User: A phenylalanine surrounded by lysines and arginines marks this mostly helical site on small ribosomal subunit protein uS15z, from the BOP clade.

The target sequence is: MGRMHSRGKGISSSAIPYKRTPPSWVKTAAADVEEMIMKAAKKGQMPSQIGVVLRDQHGIPLVKSVTGSKILRILKAHGLAPEIPEDLYFLIKKAVAIRKHLERNRKDKDSKFRLILVESRIHRLARYYKRTKKLPPTWKYESTTASTLVA

The starting minibinder, 69 residues long, is: REKLYEEVREIFERFREEGEFENLDEDYEDPERDPEAQKKLMRLYFPPEEVDDQYEVMMEIFREFLEER

Folding the sequences together gives this model.
Amino acid sequence: MGRMHSRGKGISSSAIPYKRTPPSWVKTAAADVEEMIMKAAKKGQMPSQIGVVLRDQHGIPLVKSVTGSKILRILKAHGLAPEIPEDLYFLIKKAVAIRKHLERNRKDKDSKFRLILVESRIHRLARYYKRTKKLPPTWKYESTTASTLVA
Amino acid sequence: REKLYEEVREIFERFREEGEFENLDEDYEDPERDPEAQKKLMRLYFPPEEVDDQYEVMMEIFREFLEER
């Protein structure tokens, strides 16, 4: 089974013979992908955003197949992993948005209940991540300062 | 209490239609759940004297939603 599915590939991978310089070719491509990942993380992009950018803008659908490691593991190896896991980050972002809405609409009971539900999930998810050592055991969510955790 | 239940029930019905409770059993039947920690959180946004009743109404409605699935 040849590369029929990869037919018509761009210059980055299909122009280089598969076996001509396999160690150097593979190592060079992996290093380029790792550099792209590190550069995007330094700009503040989350792992899921980095994966989308690599797929959409660079044609790299599976980072693990090229580098041998997932994006998050690559970031951890270089000290660039986000301080909080991505799903927790987005829950906190949602809570901050609801609090901002409530500052203008203090009588909105729907939003008060939504905020309670979101913050409850934040606390449970943070507890889970502390158990699995993906968050420091001293990490604490504070609703009044949460806006500093998300840009 | 009946007035509070109906008010919260109407709000949560709208939330359910939006898909807010798709993972309800994961979120609210967790054996590590700490009711006092949740009530402490609720006191930031609701009058403290109402929190115990509101929490119990919420939990009652969650059980009803799980049974209706």
């Amino acid at each position: 089974m040849g590369r029929m599915h990869s037919r018509g590939k761009g210059i980055s991978s299909s122009a280089i013979p598969y076996k001509r310089t396999p160690p150097s070719w593979v190592k060079t491509a992996a290093a380029d992908v790792e550099e792209m990942i590190m550069k995007a993380a330094k700009k503040g992009q989350m792992p899921s955003q980095i994966g989308v950018v690599l797929r959409d803008q660079h044609g790299i659908p599976l980072v693990k197949s090229v580098t041998g490691s997932k994006i998050l593991r690559i970031l951890k190896a270089h000290g660039l992993a986000p301080e909080i896991p991505e799903d927790l980050y987005f829950l906190i972002k949602k809570a901050v948005a609801i609090r901002k809405h409530l500052e203008r609409n203090r009588k909105d009971k729907d939003s008060k209940f939504r905020l309670i539900l979101v913050e409850s999930r934040i606390h449970r998810l943070a507890r889970y991540y502390k158990r699995t050592k993906k968050l420091p055991p001293t990490w604490k969510y504070e609703s009044t300062t949460a806006s500093t955790l998300v840009a | 209490r009946e007035k509070l239940y109906e008010e919260v029930r109407e709000i949560f019905e709208r939330f359910r239609e939006e898909g807010e409770f798709e993972n309800l059993d994961e979120d609210y039947e967790d054996p590590e759940r700490d009711p006092e920690a949740q009530k402490k959180l609720m006191r930031l946004y609701f009058p403290p004297e109402e929190v115990d009743d509101q929490y119990e109404v919420m939990m009652e409605i969650f059980r009803e939603f799980l049974e209706e699935r």

How do they fit together?

Model: That phenylalanine, target F113, meets V8, I11, F12, F15, F46 and M58 of the binder. Nearby, target I116 and L117 offer more hydrophobic surface, while acidic binder residues pair with the surrounding positive charges. All structures and outcomes here are computed rather than measured, so real binding may differ.

User: What does Q38M do in the binder's third helix?

Model: Q38 hydrogen bonds to target S120. The substitution comes out ahead in the prediction and is carried forward. Methionine only grazes target I116 and S120, but binder L41 now rests against S120. A nonpolar residue may suit this edge of the hydrophobic patch, even though binder I11 loses contact with target F113 and binder D27 loses its salt bridge to target R121.

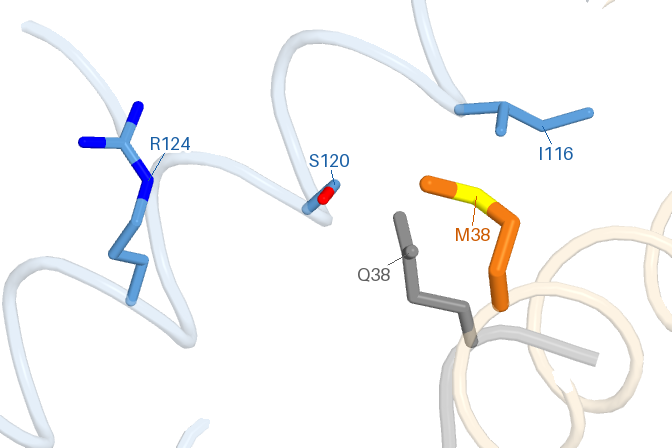
Q38M near target I116, S120 and R124, with the old side chain gray, the new one orange and target residues blue. Throughout, dashed lines are the polar contacts of just the one model drawn; the text goes by what most predictions agree on, which may be fewer bonds.

User: In the fourth helix, Q54 brushes target K109 and F113. What about Q54S?

Model: It is predicted to be neutral, so Q54 stays. Serine makes no lasting target contact, which suggests that the glutamine's light touch contributes little.

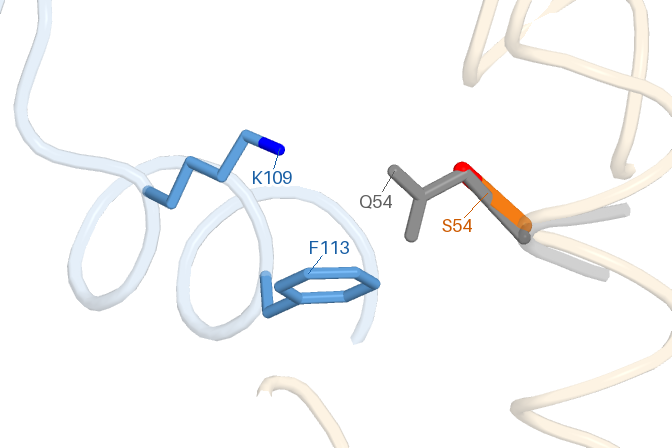
Q54S beside target K109 and F113.

User: And E20G, in the loop after the first helix?

Model: E20 forms salt bridges with target K94 and R121, plus a backbone hydrogen bond to R121. This design comes out far behind in the prediction and is dropped. It cannot be placed reliably on the target, so its contacts are unknown. Glycine probably costs a useful negative charge and may also loosen the loop.

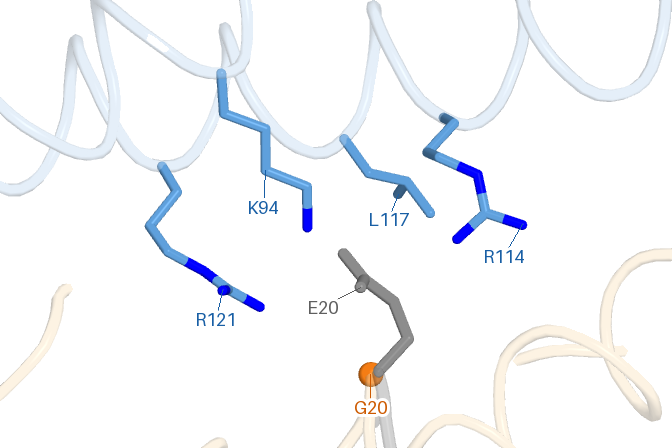
E20G laid onto the earlier design's pose, with target K94, R114, L117 and R121.

User: F15, in the first helix, lies against target D110, F113, R114 and L117. How does F15L fare?

Model: It comes out level with the best design so far and is not kept. Leucine retains only target R114, but binder I11 regains target F113 and binder D27 regains target R121, which may compensate.

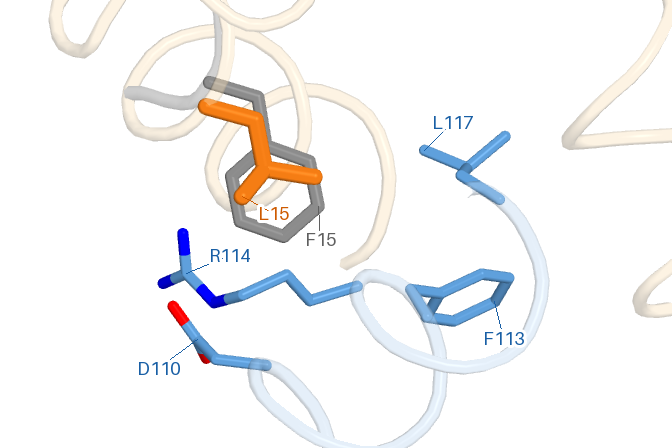
F15L among target D110, F113, R114 and L117.

User: What happens with P31F in the second helix?

Model: P31 has no consistent contact with the target. Replacing it is predicted to be beneficial, and the best design so far becomes Q38M/P31F. The new ring lies on target I116 and L117, and binder E20 gains a salt bridge to target R114, though some packing elsewhere is lost. The gain need not come from the ring: proline lacks the amide hydrogen used in helical hydrogen bonds, so removing it may itself help.

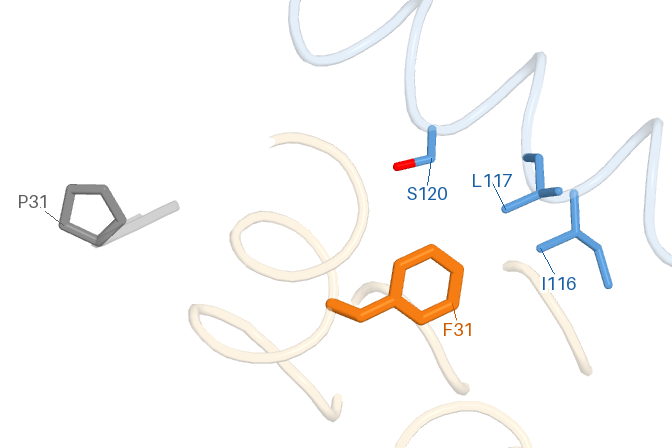
P31F with target I116, L117 and S120, the old binder laid onto the new pose.

User: What about V8Y/E26Y?

Model: V8, in the first helix, touches target F113. E26, in the second, meets target R124 through packing, a salt bridge and a backbone hydrogen bond. The pair is predicted to be strongly deleterious and is discarded. Y8 still touches target F113, but binder F46 no longer does, and Y26 keeps only the backbone bond. Crowding around F113 or the lost charge could be responsible, and the two cannot be separated here.

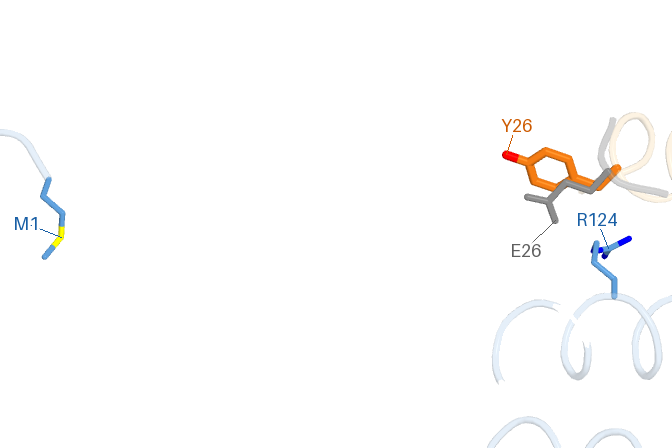
E26Y near target M1 and R124.

User: D27, in the second helix, pairs with target R121 and R124, and L41, in the third, covers target I116 and E119. What does D27G/L41G do?

Model: The prediction puts it far behind, so both residues stay. Neither glycine holds a target contact, and binder Y45 loses its packing against target I116 and E119. Lost charge pairing, lost packing and glycine's tendency to destabilize helices are all plausible causes, with neither substitution singled out.

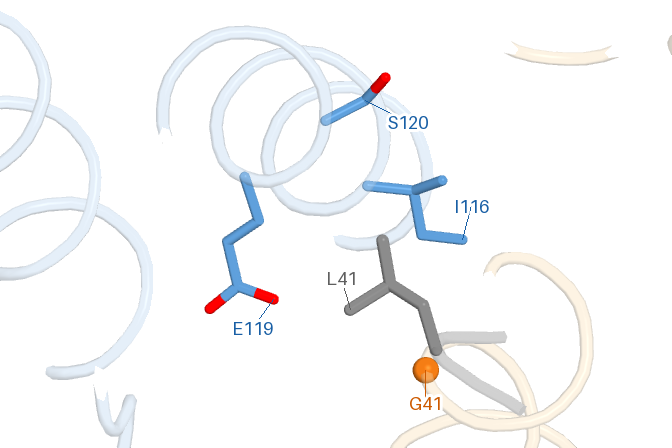
L41G opposite target I116, E119 and S120.

User: And F21Y/L44F?

Model: Loop residue F21 rests on target L117, while L44, in the third helix, skims target S143. This design comes out far behind the best design so far and is set aside. Neither new ring makes a stable target contact. The added hydroxyl or the added bulk may fit poorly, but the contacts do not explain so large a drop.

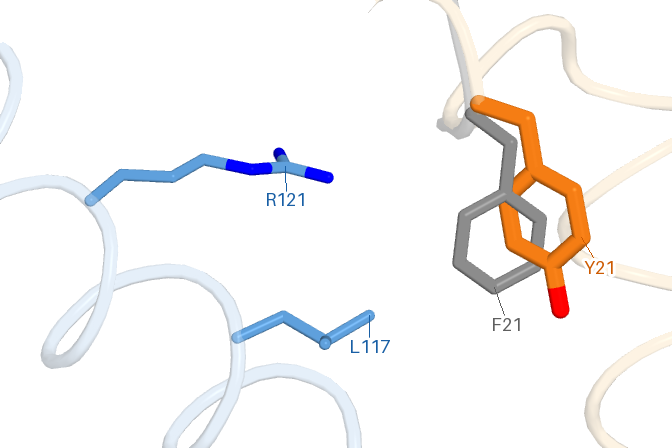
F21Y beside target L117 and R121.

User: How about F21L alone, at that same contact with target L117?

Model: The predicted effect is neutral, and F21 remains. Leucine only brushes target L117 and R121, so close aromatic packing seems dispensable here.

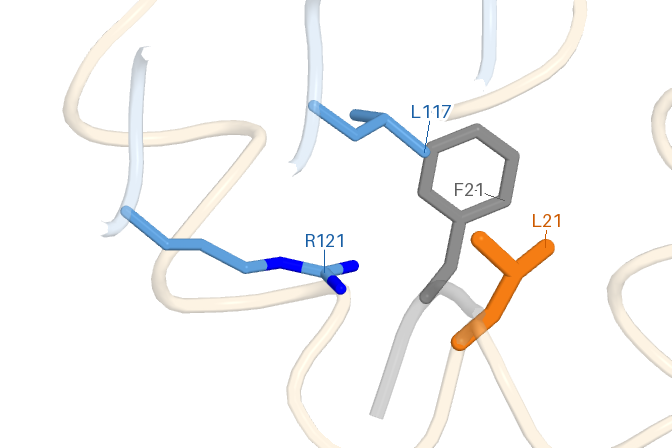
F21L beside target L117 and R121.

User: E7, in the first helix, lies along target K109 and forms a salt bridge with it. What does E7M give?

Model: It comes out even in the prediction and is not adopted. Methionine touches target K109 and F113, perhaps trading the charge pair for packing of similar value.

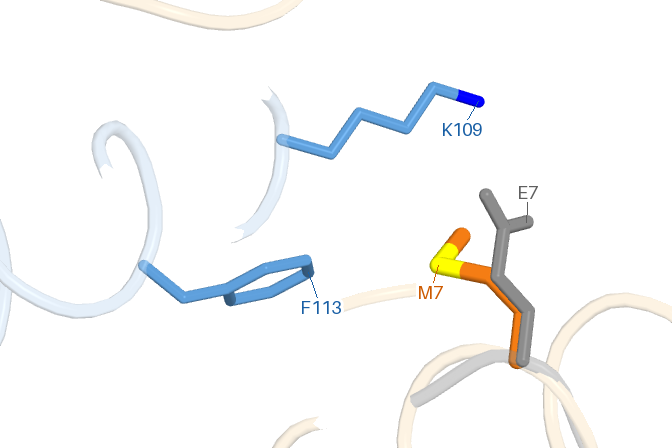
E7M with target K109 and F113.

User: Does F15L behave differently with F31 in place?

Model: F15 still contacts target D110, F113, R114 and L117, and the substitution is again predicted to be neutral, so F15 stays. Leucine keeps only R114, against which binder E20 now also packs. The ring's wider reach appears to add little.

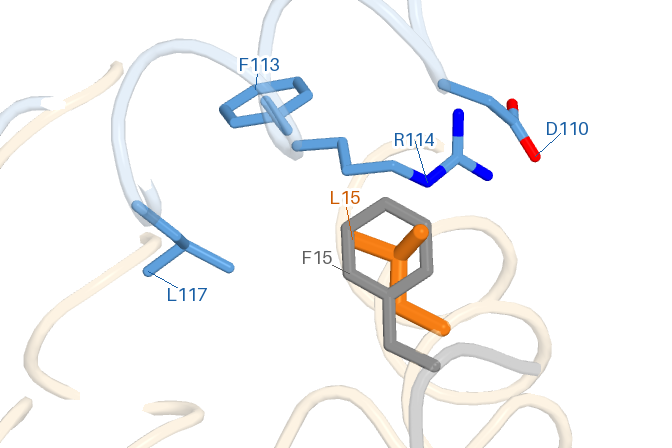
F15L in the F31 background, with target D110, F113, R114 and L117.

User: F31 sits on target I116 and L117. What happens with F31M?

Model: The two designs come out level, and F31 is retained. Methionine has no persistent target contact and binder E26 lets go of target R124, while binder L41 and M58 pick up target S120 and I116, respectively. This supports the idea that replacing proline matters more than adding the ring.

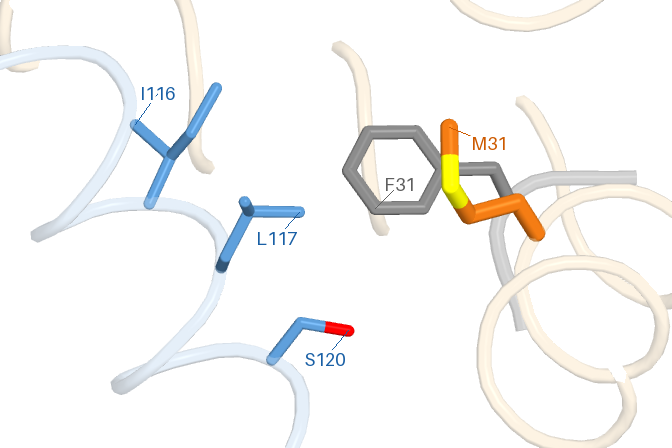
F31M near target I116, L117 and S120.

User: What about Y45D in the third helix?

Model: Y45 hydrogen bonds to target R99 and E119, packs against both as well as K112, L115 and I116, and makes a backbone hydrogen bond to K112. The substitution is predicted to be deleterious and is dropped. Aspartate forms a salt bridge with target R99 and keeps the K112 contacts but loses the rest, and binder L41 comes off target I116. A charge pair apparently cannot replace tyrosine's combination of broad surface and polar tip.

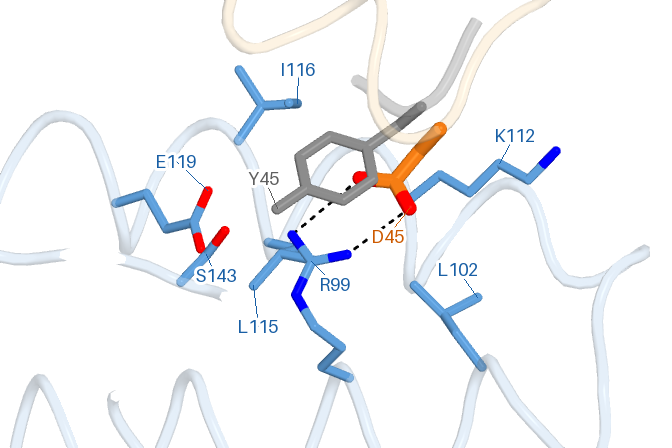
Y45D among target R99, L102, K112, L115, I116, E119 and S143.

User: And F15M, where the ring spans target D110, F113, R114 and L117?

Model: It comes out neither ahead nor behind, leaving F15 in place. Methionine reaches target R114 and L117. As with leucine, a sizeable nonpolar side chain seems sufficient.

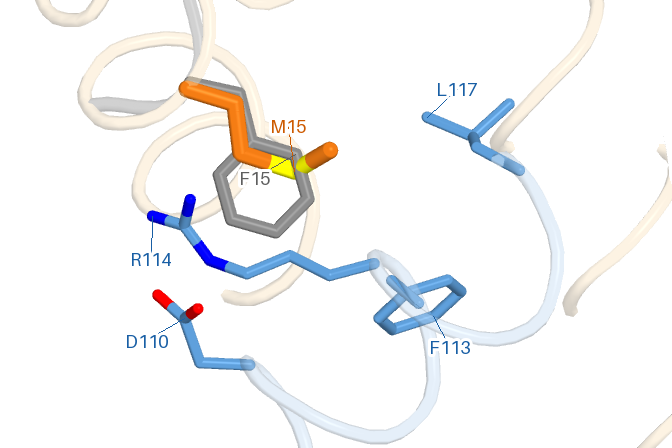
F15M among target D110, F113, R114 and L117.

User: Loop residue E22 has no regular partner on the target. What does E22Y do?

Model: It is neutral in the prediction and is not carried forward. Tyrosine settles against target R121, but this contact may be too peripheral to matter.

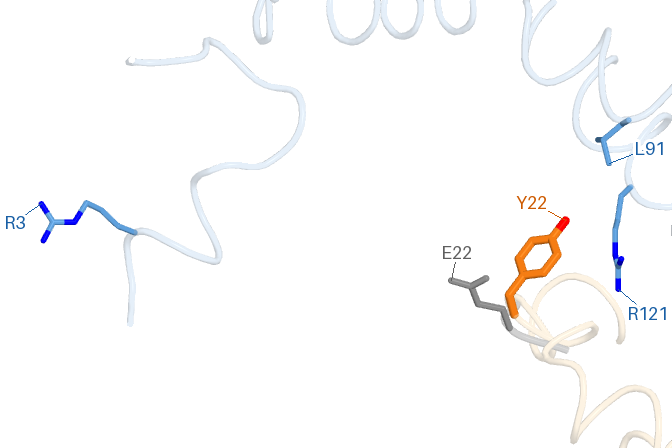
E22Y near target R3, L91 and R121.

User: How does I11Y fare in the first helix?

Model: I11 nestles against target K109, D110 and F113. The design ties with the best design so far, which keeps I11. Tyrosine touches the same residues, so there seems to be room for it. Any benefit may be offset as binder E7 loses packing with target K109 and binder R14 approaches the similarly charged target R114.

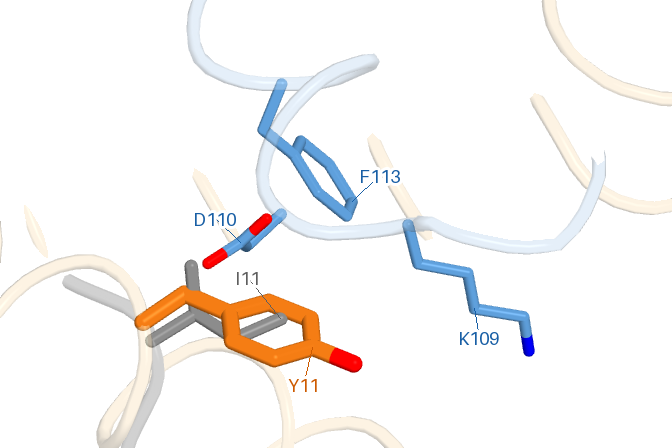
I11Y against target K109, D110 and F113.

User: What about E20D?

Model: E20 now forms salt bridges with target K94, R114 and R121, and also meets R121 through packing and a backbone hydrogen bond. Shortening it is predicted to be neutral, so E20 stays. Aspartate preserves the bridges to K94 and R121 and the backbone bond. Set beside E20G, this suggests that an acidic side chain matters more than its length.

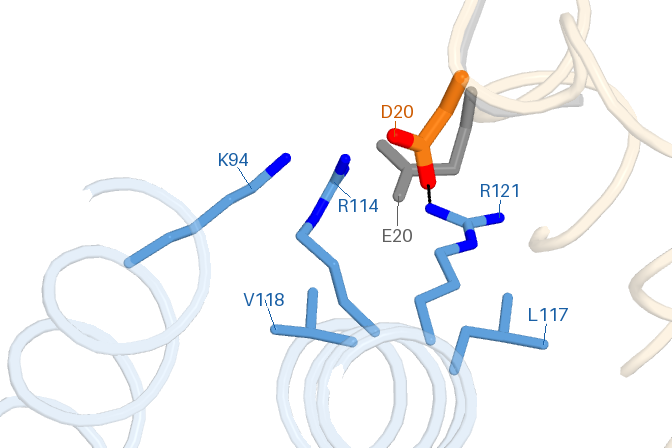
E20D with target K94, R114, L117, V118 and R121.

User: E22 has no steady partner, while E26 engages target R124. What does E22D/E26D do?

Model: The pair comes out level in the prediction and is not kept. D22 remains free of the target, and D26 loses the salt bridge to target R124 while keeping the packing and backbone hydrogen bond. That particular bridge therefore looks expendable.

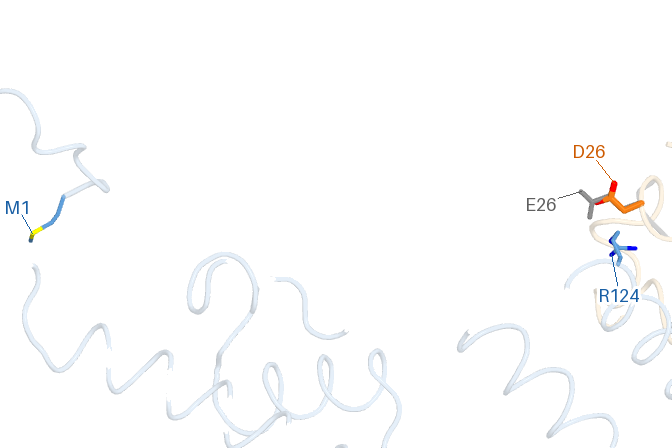
E26D near target M1 and R124.

User: And N23Q/F46L?

Model: Both sit in binder loops, where N23 has no lasting target contact and F46 lies against target K112, F113 and I116. This design comes out ahead in the prediction and is carried forward. Q23 hydrogen bonds to target R124, L46 keeps the ring's partners, and binder L41 gains target S120. Meanwhile, binder E26 loses its bridge to target R124, and binder Y45 its packing with target R99. Glutamine's longer reach or leucine's fit may help, but neither substitution can be credited alone.

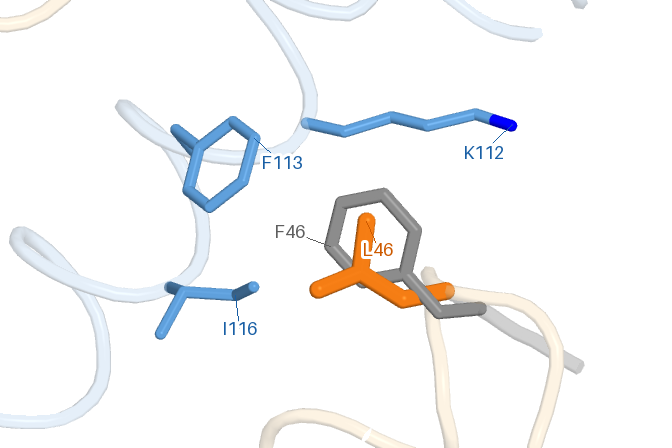
F46L against target K112, F113 and I116.

User: Where does that leave the binder?

Model: The overall best design is N23Q/P31F/Q38M/F46L. It comes out far ahead of the start in the prediction, with a confidently modelled interface.

Its sequence is: REKLYEEVREIFERFREEGEFEQLDEDYEDFERDPEAMKKLMRLYLPPEEVDDQYEVMMEIFREFLEER

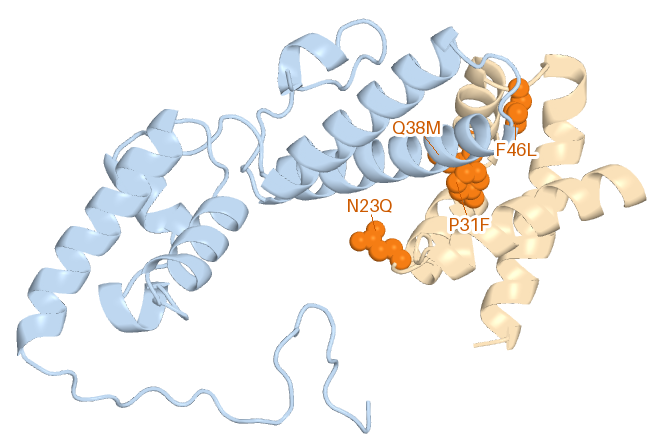
The whole final complex, with the target pale blue, the binder pale orange and side chains that differ from the start as orange spheres.

User: What does this target want from a binder?

Model: The predictions favor a hydrophobic center with an acidic rim. Binder V8, I11, F12, F15, L46 and M58 surround target F113, while binder F21, F31, L41 and M42 cover target I116 and L117. Aromatic rings are often optional: leucine or methionine serves at binder position 15, leucine at 21 and 46, and methionine at 31. Methionine is also preferred to glutamine at 38. At 45, tyrosine is favored over aspartate, probably because it both packs and hydrogen bonds to target R99 and E119.

On the rim, the predictions favor glutamate or aspartate at binder position 20, facing target K94 and R121. Binder Q23, E26, D27 and D30 gather around target R124, although not every salt bridge counts, and those from binder positions 7 and 26 can go without a predicted cost.

The choices to avoid in the binder are glycine at 20, proline at 31 and aspartate at 45. V8Y/E26Y, D27G/L41G and F21Y/L44F are strongly disfavored as pairs, with each substitution's share unresolved.